# A nanobody against the glycine cleavage system H protein

The target is the glycine cleavage system H protein (lipoate-binding) from Levilactobacillus; the sequence shown may be one domain of it.

Target sequence: MIDRLETSADALWLTPQAPGIVRLGFADNGRELVGPVKHLTWQTQTGRVNLGDPFLMVEGTKETIVLRFPLAGRIKQINPDLVAHPEWLDTHNDARDWMVDLDDE

Starting nanobody, numbered sequentially along the chain: EVQLVESGGGLVQAGGSLRLFCAASGFTLSSYAMAWLRQAPGKRREWVALILRSGSTFYADSVKDRFTISRDNAKNTVSLQMNSLKPEDTAIYFCARTDRDPDQLWGQGTQVTVSS

This is the structural model for those sequences.
């Protein structure tokens, strides 16, 4: 079993899903920074994005941060259920805790 | 037959450098994300570096700024330059084609040992 690749500078993990598709999610250092997650707001949900573009505001009990894309690409899909279930980001459930699938064109 | 073969491992003193190579056969390396992973005795296999089809690279925090993944599409190889090596970098290093578990393709690994 292989853990996800975490990039602490971005507060994200990355996992290749298919040729050209990478999945992004919330890293543990992001969870430690914001505390239990209370509210999520999408900044970008579709289209082409550049390195550093914001995609998700994560409001926790301790702090609010804005997650930014760690690479350029095209959004293939977002996790449509996260806004209704912000607490899923407090878990390590692979079916629930992903955020964005990005085509790295 | 699809195959990955790692090479370039060995014994090196702390602070030294080593370059690992991974030769791919049976598939076009540039069509996939490629990675280096490592496993120390008694520990889980961990990500070290990732290079995407686009050429974008990502590194584990523990190796960032010391290791560089690169790809030579003409030779169908991926390599890992390891600088400022530390004893905690001691591990078997694996090259991988990363589609998703369980579809990942692994080489046999190459041993890197960093002495103090």
């Amino acid at each position: 079993m292989i853990d996800r690749l975490e990039t602490s500078a971005d507060a994200l993990w990355l996992t290749p899903q298919a040729p050209g598709i990478v999945r992004l999610g919330f890293a543990d250092n992001g969870r430690e920074l914001v505390g239990p997650v209370k509210h999520l707001t999408w900044q970008t949900q579709t289209g082409r994005v550049n390195l550093g573009d914001p995609f998700l505001m994560v409001e926790g009990t301790k702090e609010t941060i804005v997650l930014r894309f760690p690479l350029a690409g095209r959004i293939k899909q977002i996790n449509p259920d996260l806004v209704a279930h912000p607490e899923w980001l407090d878990t390590h459930n692979d079916a629930r805790d992903w955020m964005v699938d990005l085509d790295d064109e | 037959e699809v195959q990955l073969v790692e090479s370039g491992g060995g014994l090196v003193q702390a602070g030294g450098s080593l370059r690992l190579f991974c030769a791919a056969s049976g598939f076009t390396l540039s069509s996939y994300a490629m990675a280096w992973l490592r496993q120390a005795p008694g520990k889980r296999r961990e990500w070290v570096a990732l290079i995407l089809r686009s050429g974008s690279t990502f590194y584990a925090d523990s190796v960032k700024d010391r290791f560089t993944i690169s790809r030579d599409n003409a030779k169908n190889t991926v390599s890992l330059q390891m600088n400022s090596l530390k004893p905690e970098d001691t591990a078997i290093y694996f090259c991988a084609r990363t589609d998703r578990d369980p579809d990942q393709l692994w080489g046999q690994g190459t041993q890197v040992t960093v002495s103090s």

Structures and binding outcomes alike are computed here; none has been measured.

## Step 1: D101G

The starting design served as the first reference, and D101G replaced an acidic CDR3 residue with glycine. Once the D101G variant was considered, binding to the target was expected to decrease relative to the reference. D101 had made only light contact with the target's M1 and I2, and the model could not place G101 reliably. Glycine removes both the charge and the side chain, which may have left the loop less settled, though such slight contacts hardly explain a plain loss. The starting design remained the reference.

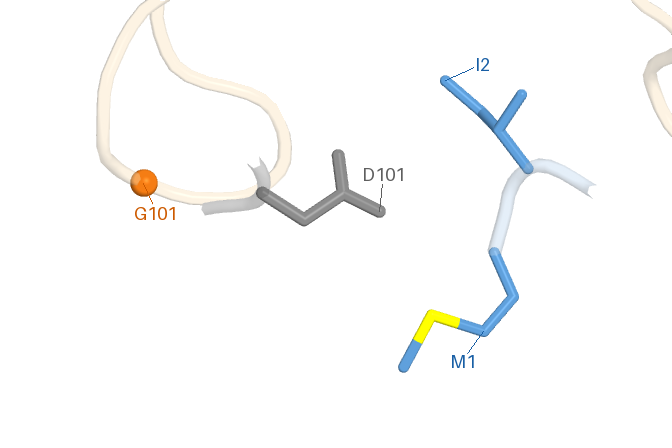
Close-up of D101G, with the old side chain in gray, the new one in orange and the target's M1 and I2 in blue. Dashes in these pictures mark polar contacts in a single prediction; some don't hold up in repeat predictions, and the text doesn't count them.

## Step 2: R100D and P102G

This step paired two CDR3 substitutions, R100D and P102G. Were the binder to take on both, the predicted result would be a large loss of binding. R100 had lain against the target's Q17, while P102 had no lasting contact with the target. Neither new residue could be positioned with confidence. Aspartate is much shorter than arginine and probably could not cover Q17 in the same way, but the two changes came together, so the loss cannot be assigned to either. The reference was unchanged.

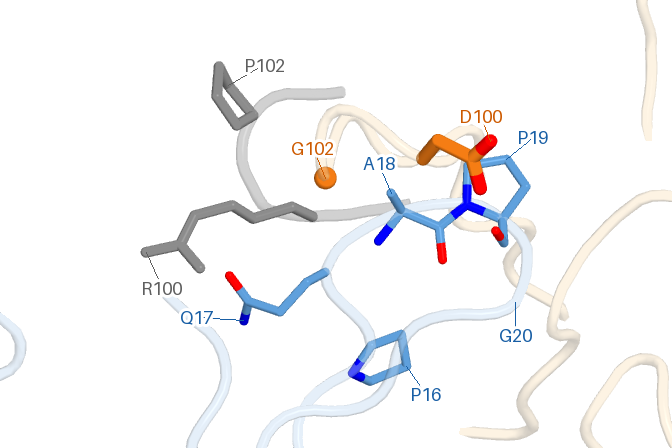
Close-up of R100D and P102G, with the target's P16, Q17, A18, P19 and G20.

## Step 3: R53Q and T98Y

The next pair was R53Q in CDR2 and T98Y in CDR3. With R53Q and T98Y, the binder was expected to bind less tightly, by a plain margin. In the reference, R53 rested on the target's G20 and formed a salt bridge with its D104, while T98 sat against P16. The model gave no dependable arrangement for Q53 or Y98. Glutamine is polar but uncharged, so it cannot replace the salt bridge, a likely part of the cost. What Y98 contributed remains unknown. The starting design was kept.

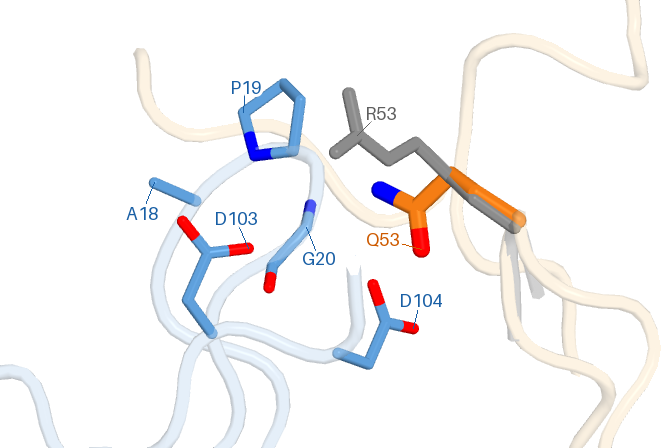
Close-up of R53Q, with the target's A18, P19, G20, D103 and D104.

## Step 4: Y32E and L50E

Here two glutamates came in together, Y32E in CDR1 and L50E in CDR2. The Y32E and L50E mutant should bind the target far less avidly than the reference, according to the prediction. Y32 had stacked against the target's P19, and L50 had been buried against L5 and P16. Neither glutamate received a trustworthy placement. Both substitutions put a negative charge where an uncharged side chain had met nonpolar residues, a poor match that probably underlies the loss, although the two sites were not separated. The reference stood.

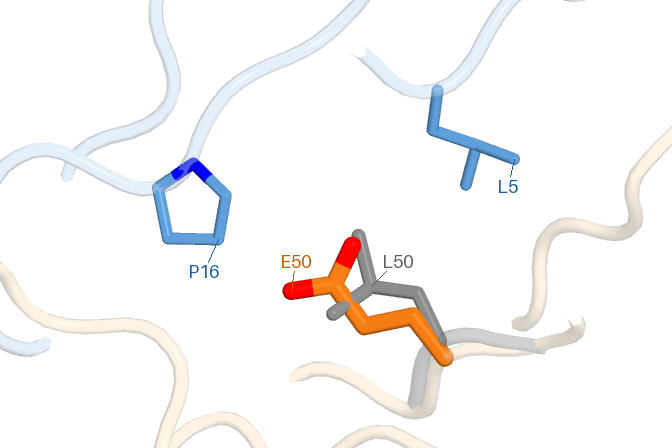
Close-up of L50E, with the target's L5 and P16.

## Step 5: R53I and D101N

R53I in CDR2 was combined with D101N in CDR3. Once the R53I and D101N variant was considered, binding was expected to fall far below that of the reference. R53 had supplied the salt bridge to the target's D104 and contact with G20; D101 had only brushed M1 and I2. The new side chains could not be located confidently. Isoleucine has bulk but no charge, so it would leave D104 without its partner. That is a reasonable inference for part of the drop, with the share due to N101 unresolved. The starting design was retained.

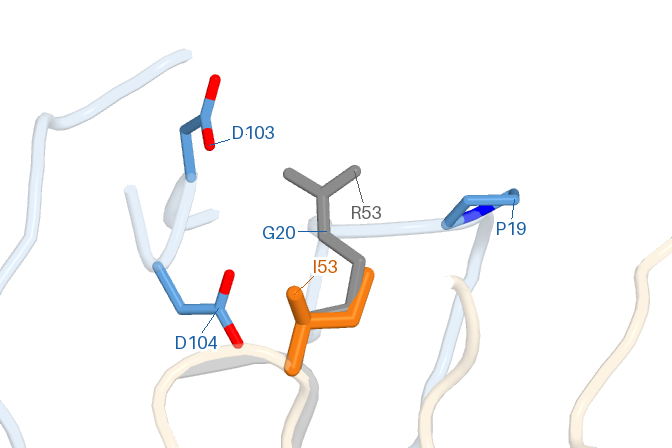
Close-up of R53I, with the target's P19, G20, D103 and D104.

## Step 6: F58Y and Y59N

Two neighbors in CDR2 changed at once, F58Y and Y59N. Were the binder to adopt them, the result would be a predicted loss of binding, plain but not extreme. F58 had filled a nonpolar patch made by the target's L14, P70 and L71, and Y59 had grazed L5 and E6. The contacts of Y58 and N59 could not be modelled reliably. Tyrosine keeps the aromatic ring but adds a polar hydroxyl, which may suit that greasy patch less well; the effect of N59 cannot be separated from it. The reference did not change.

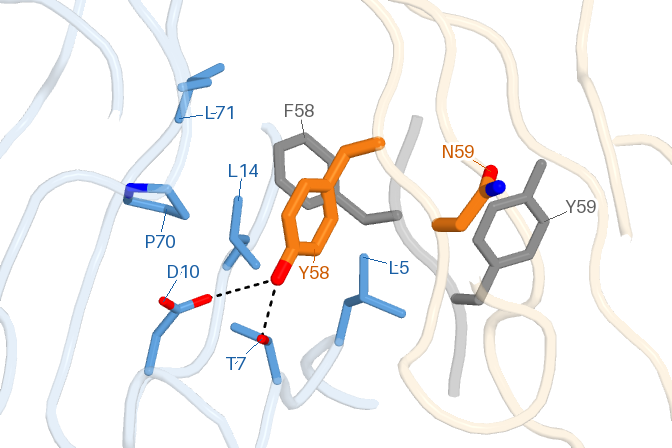
Close-up of F58Y and Y59N, with the target's L5, T7, D10, L14, P70 and L71.

## Step 7: R100E and D101G

This pair reversed the charge at one CDR3 position and removed the side chain at the next: R100E and D101G. With them, the binder was expected to bind much more tightly. R100 had covered the target's Q17; E100 instead lightly touched P19, and G101 came near P16. Elsewhere, the binder's D99 now packed against P19 while Y32 let go of it. D101G had been unfavorable by itself in the starting design, so glycine alone is unlikely to be the source, but R100E was not tried alone. These modest contacts do not explain so large a gain. The double mutant became the new reference.

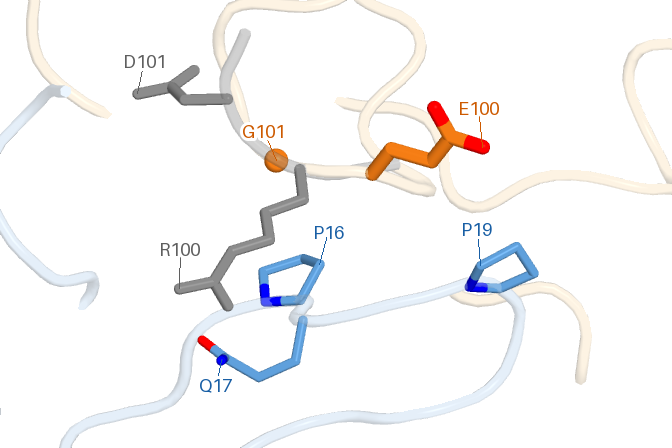
Close-up of R100E and D101G, with the target's P16, Q17 and P19.

## Step 8: L50I and T98I

On the new reference, L50I in CDR2 was joined by T98I in CDR3. The L50I and T98I mutant should bind the target far less avidly than the reference, the model predicted. L50 had packed on the target's L5 and P16, and T98 also on P16. Neither isoleucine could be placed with assurance. Since both replacements are nonpolar, lost hydrophobicity is not the problem; a side chain branched close to the backbone may simply fit poorly at position 50. The pairing leaves that unproven. The reference was kept.

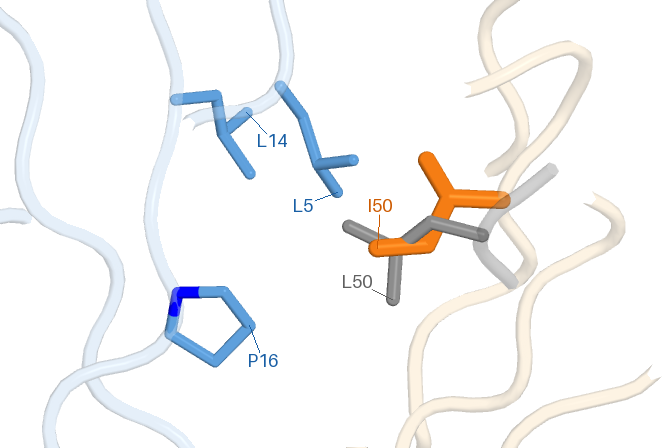
Close-up of L50I, with the target's L5, L14 and P16.

## Step 9: D99E

D99E lengthened an acidic CDR3 side chain while preserving its charge. Once the D99E variant was considered, binding was expected to decrease relative to the reference, by a plain margin. D99 had packed on the target's P19; E99 still did so and also reached A18. The contacts therefore look no poorer and do not account for the loss. The extra length may have been awkward in this tight part of the loop, but that is only an inference. D99 stayed.

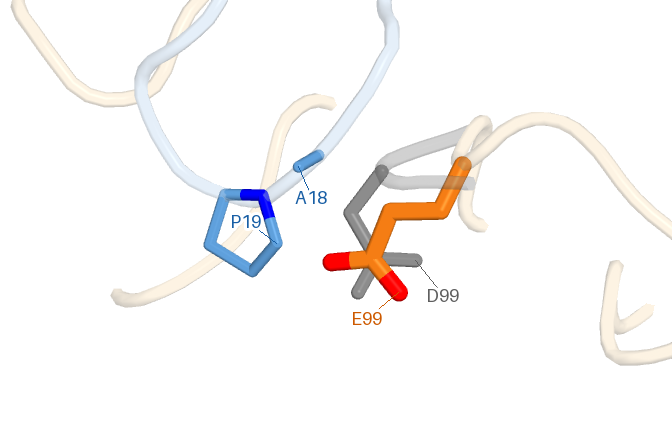
Close-up of D99E, with the target's A18 and P19.

## Step 10: D99Q and D103W

Position 99 changed again, this time as D99Q, together with D103W further along CDR3. Were the binder to carry both, the predicted result would be a large loss of binding. D99 had rested against the target's P19, whereas the binder's D103 had no steady partner across the interface. Neither new residue had a dependable position. Tryptophan is far bulkier than aspartate and may have disturbed the loop, but Q99 could equally be responsible. The reference remained as before.

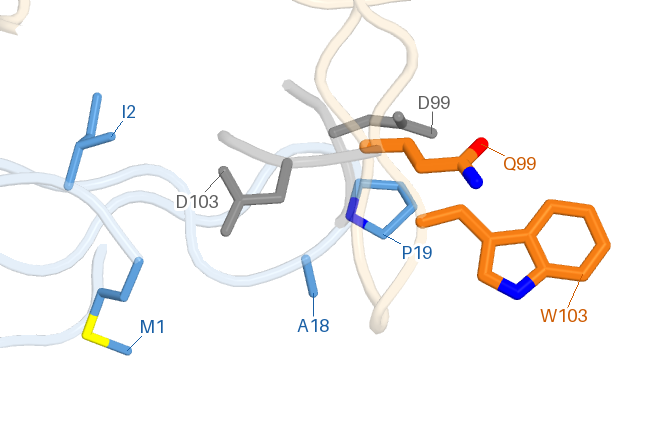
Close-up of D99Q and D103W, with the target's M1, I2, A18 and P19.

## Step 11: F58V and D99F

F58V trimmed a CDR2 side chain while D99F placed an aromatic ring in CDR3. With F58V and D99F, the binder was expected to bind much less tightly. F58 had covered the target's T7, L14, P70 and L71, and D99 had sat on P19. The model offered no firm contacts for V58 or F99. Valine is nonpolar but much smaller than phenylalanine, so it probably leaves that broad patch partly uncovered. How much of the penalty came from F99 cannot be read from this pair. The reference was not replaced.

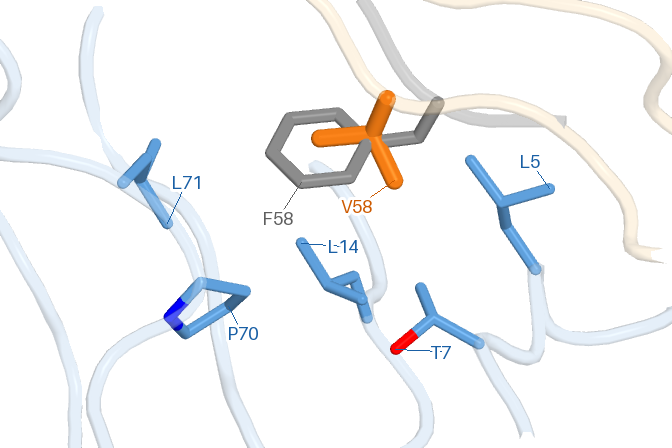
Close-up of F58V, with the target's T7, L5, L14, P70 and L71.

## Step 12: T98S

T98S is a small change in CDR3, removing one methyl group and keeping the hydroxyl. The T98S mutant should bind the target far less avidly than the reference, by prediction. T98 had packed on the target's P16, and S98 could not be placed with confidence. Losing the methyl should weaken a nonpolar contact with proline, but such a small change seems a thin explanation for a large drop. Threonine was retained.

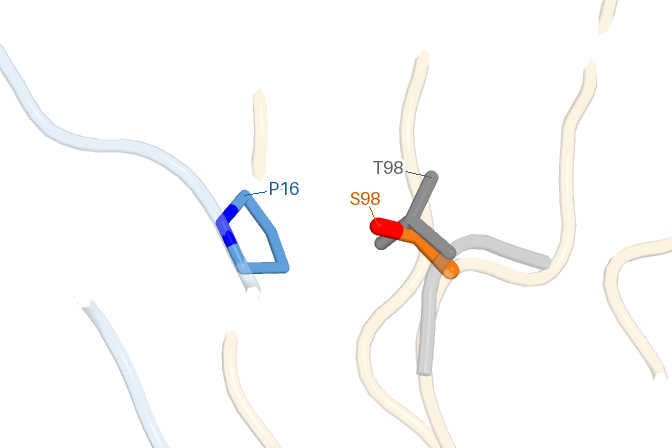
Close-up of T98S, with the target's P16.

## Step 13: S31D and P102G

S31D in CDR1 was introduced with P102G in CDR3. Once this variant was considered, binding was expected to increase plainly relative to the reference. Neither S31 nor P102 had held a steady contact. Afterward, D31 lightly touched the target's P19, while G102 and its neighbor G101 each formed a backbone-to-backbone hydrogen bond with Q17. Y32 returned to P19 as D99 loosened its hold there. Glycine's flexibility may have helped the loop approach Q17, though the share owed to D31 is unknown. This design became the new reference.

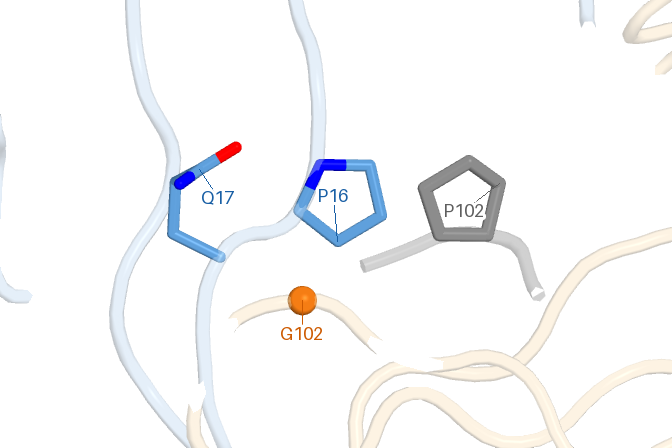
Close-up of P102G, with the target's P16 and Q17.

## Step 14: Y32S and G102K

Y32S in CDR1 and G102K in CDR3 were tried together. Were the binder to take on both, a large loss of binding was predicted. Y32 had packed on the target's P19, and G102 had shared a backbone hydrogen bond with Q17. Neither replacement could be modelled in a settled position. Serine has no aromatic ring with which to cover P19, a probable cost, while lysine gives up glycine's freedom at 102. The two effects cannot be divided. The reference was left in place.

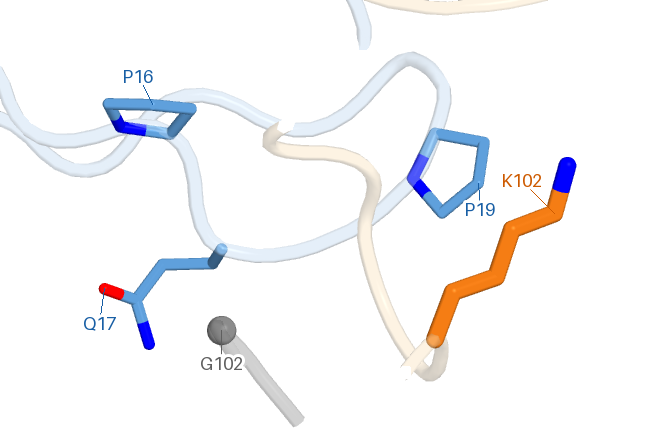
Close-up of G102K, with the target's P16, Q17 and P19.

## Step 15: D99F

D99F now appeared without a companion. With D99F, the binder was expected to bind less tightly, by a plain margin. D99 had lightly touched the target's Q17, A18 and P19; F99 packed on A18, and A33 gained contact with P16. Against that, D61 lost its hydrogen bond to the backbone of S8, and G102 lost its backbone hydrogen bond with Q17. The large ring may have cost more in lost hydrogen bonds than it returned in packing. D99 was kept.

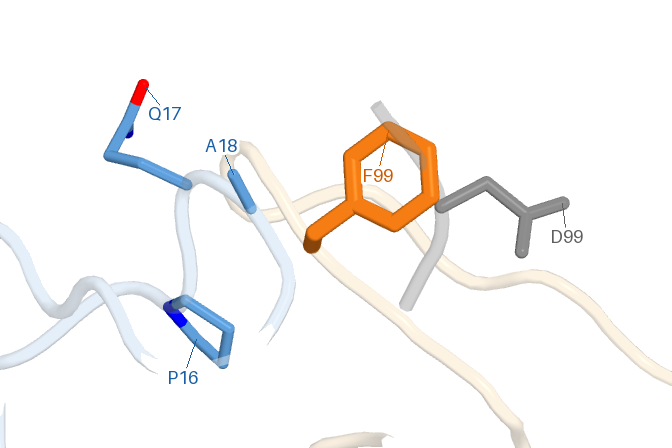
Close-up of D99F, with the target's P16, Q17 and A18.

## Step 16: A33I

A33I enlarged a small nonpolar side chain in CDR1. The A33I mutant should bind the target more avidly than the reference, by a plain margin. A33 had only skimmed the target's P16. I33 packed on P16, P19, G20 and I21, and its backbone formed a hydrogen bond with that of P19. S54 lost its contact with D104, apparently a minor price. The larger hydrophobic side chain probably filled space that alanine left open, and as the only substitution it can be credited with the gain. The A33I design became the new reference.

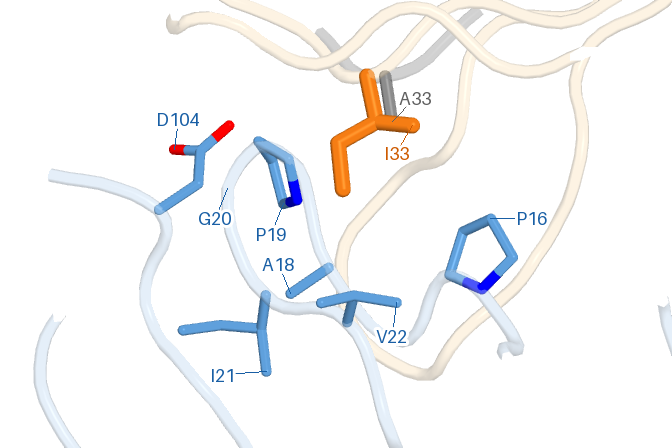
Close-up of A33I, with the target's P16, A18, P19, G20, I21, V22 and D104.

## Step 17: T98S

T98S was tested again, now beside I33 and the remodelled CDR3. Once the T98S variant was considered, binding was expected to stay about level with the reference. T98 had packed on the target's P16, Q17 and A18; S98 made lighter contact with P16, A18 and P19. The same substitution had looked very costly in an earlier background, so its effect depends on its surroundings. Perhaps the packing around I33 makes the missing methyl less important. With no predicted advantage, T98 was retained.

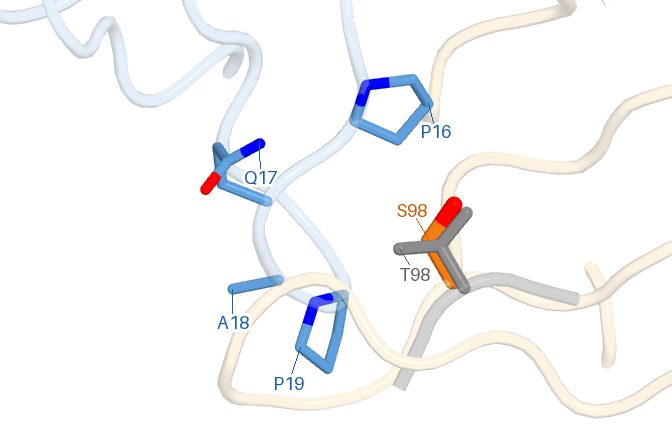
Close-up of T98S, with the target's P16, Q17, A18 and P19.

## The final design

The best design overall was the one reached with A33I. It differs from the start by S31D, A33I, R100E, D101G and P102G, and is predicted to bind far better than the starting nanobody.

Final nanobody sequence: EVQLVESGGGLVQAGGSLRLFCAASGFTLSDYIMAWLRQAPGKRREWVALILRSGSTFYADSVKDRFTISRDNAKNTVSLQMNSLKPEDTAIYFCARTDEGGDQLWGQGTQVTVSS

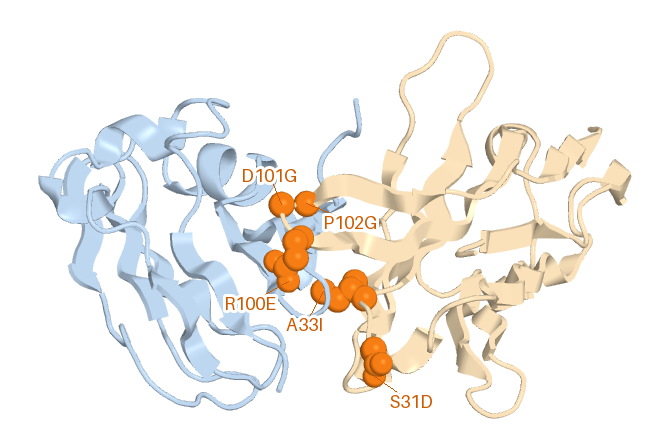
The whole final complex, with the target in pale blue, the binder in pale orange and the side chains that differ from the start as orange spheres.

## What this target wants from a binder

The predictions favor a largely nonpolar surface against the target's P16 to I21 stretch, with charge reserved for its acidic edge. At position 33, a larger aliphatic side chain is the clearest single improvement. Position 32 appears to want an aromatic ring over P19, position 50 leucine against L5 and P16, and position 58 phenylalanine over L14, P70 and L71; the alternatives there all lost, but always in pairs.

Arginine at 53 suits the acidic D103 and D104, and uncharged replacements are best avoided, with the same caution about pairing. R44, which bridges to D3, and W47, which packs on I2, L5 and P16, also support the modelled interface, though neither was varied.

In CDR3, aspartate is favored at 99, since glutamate and phenylalanine each lost when tested alone. E100 with G101 worked as a pair, whereas G101 alone did not in the starting design. G102 helped alongside D31, with backbone hydrogen bonding to Q17, but P102G had accompanied a loss beside R100D. Threonine at 98 is the safer choice, although serine was tolerated once I33 was present. The broader lesson is to judge loop substitutions in the background where they will be used.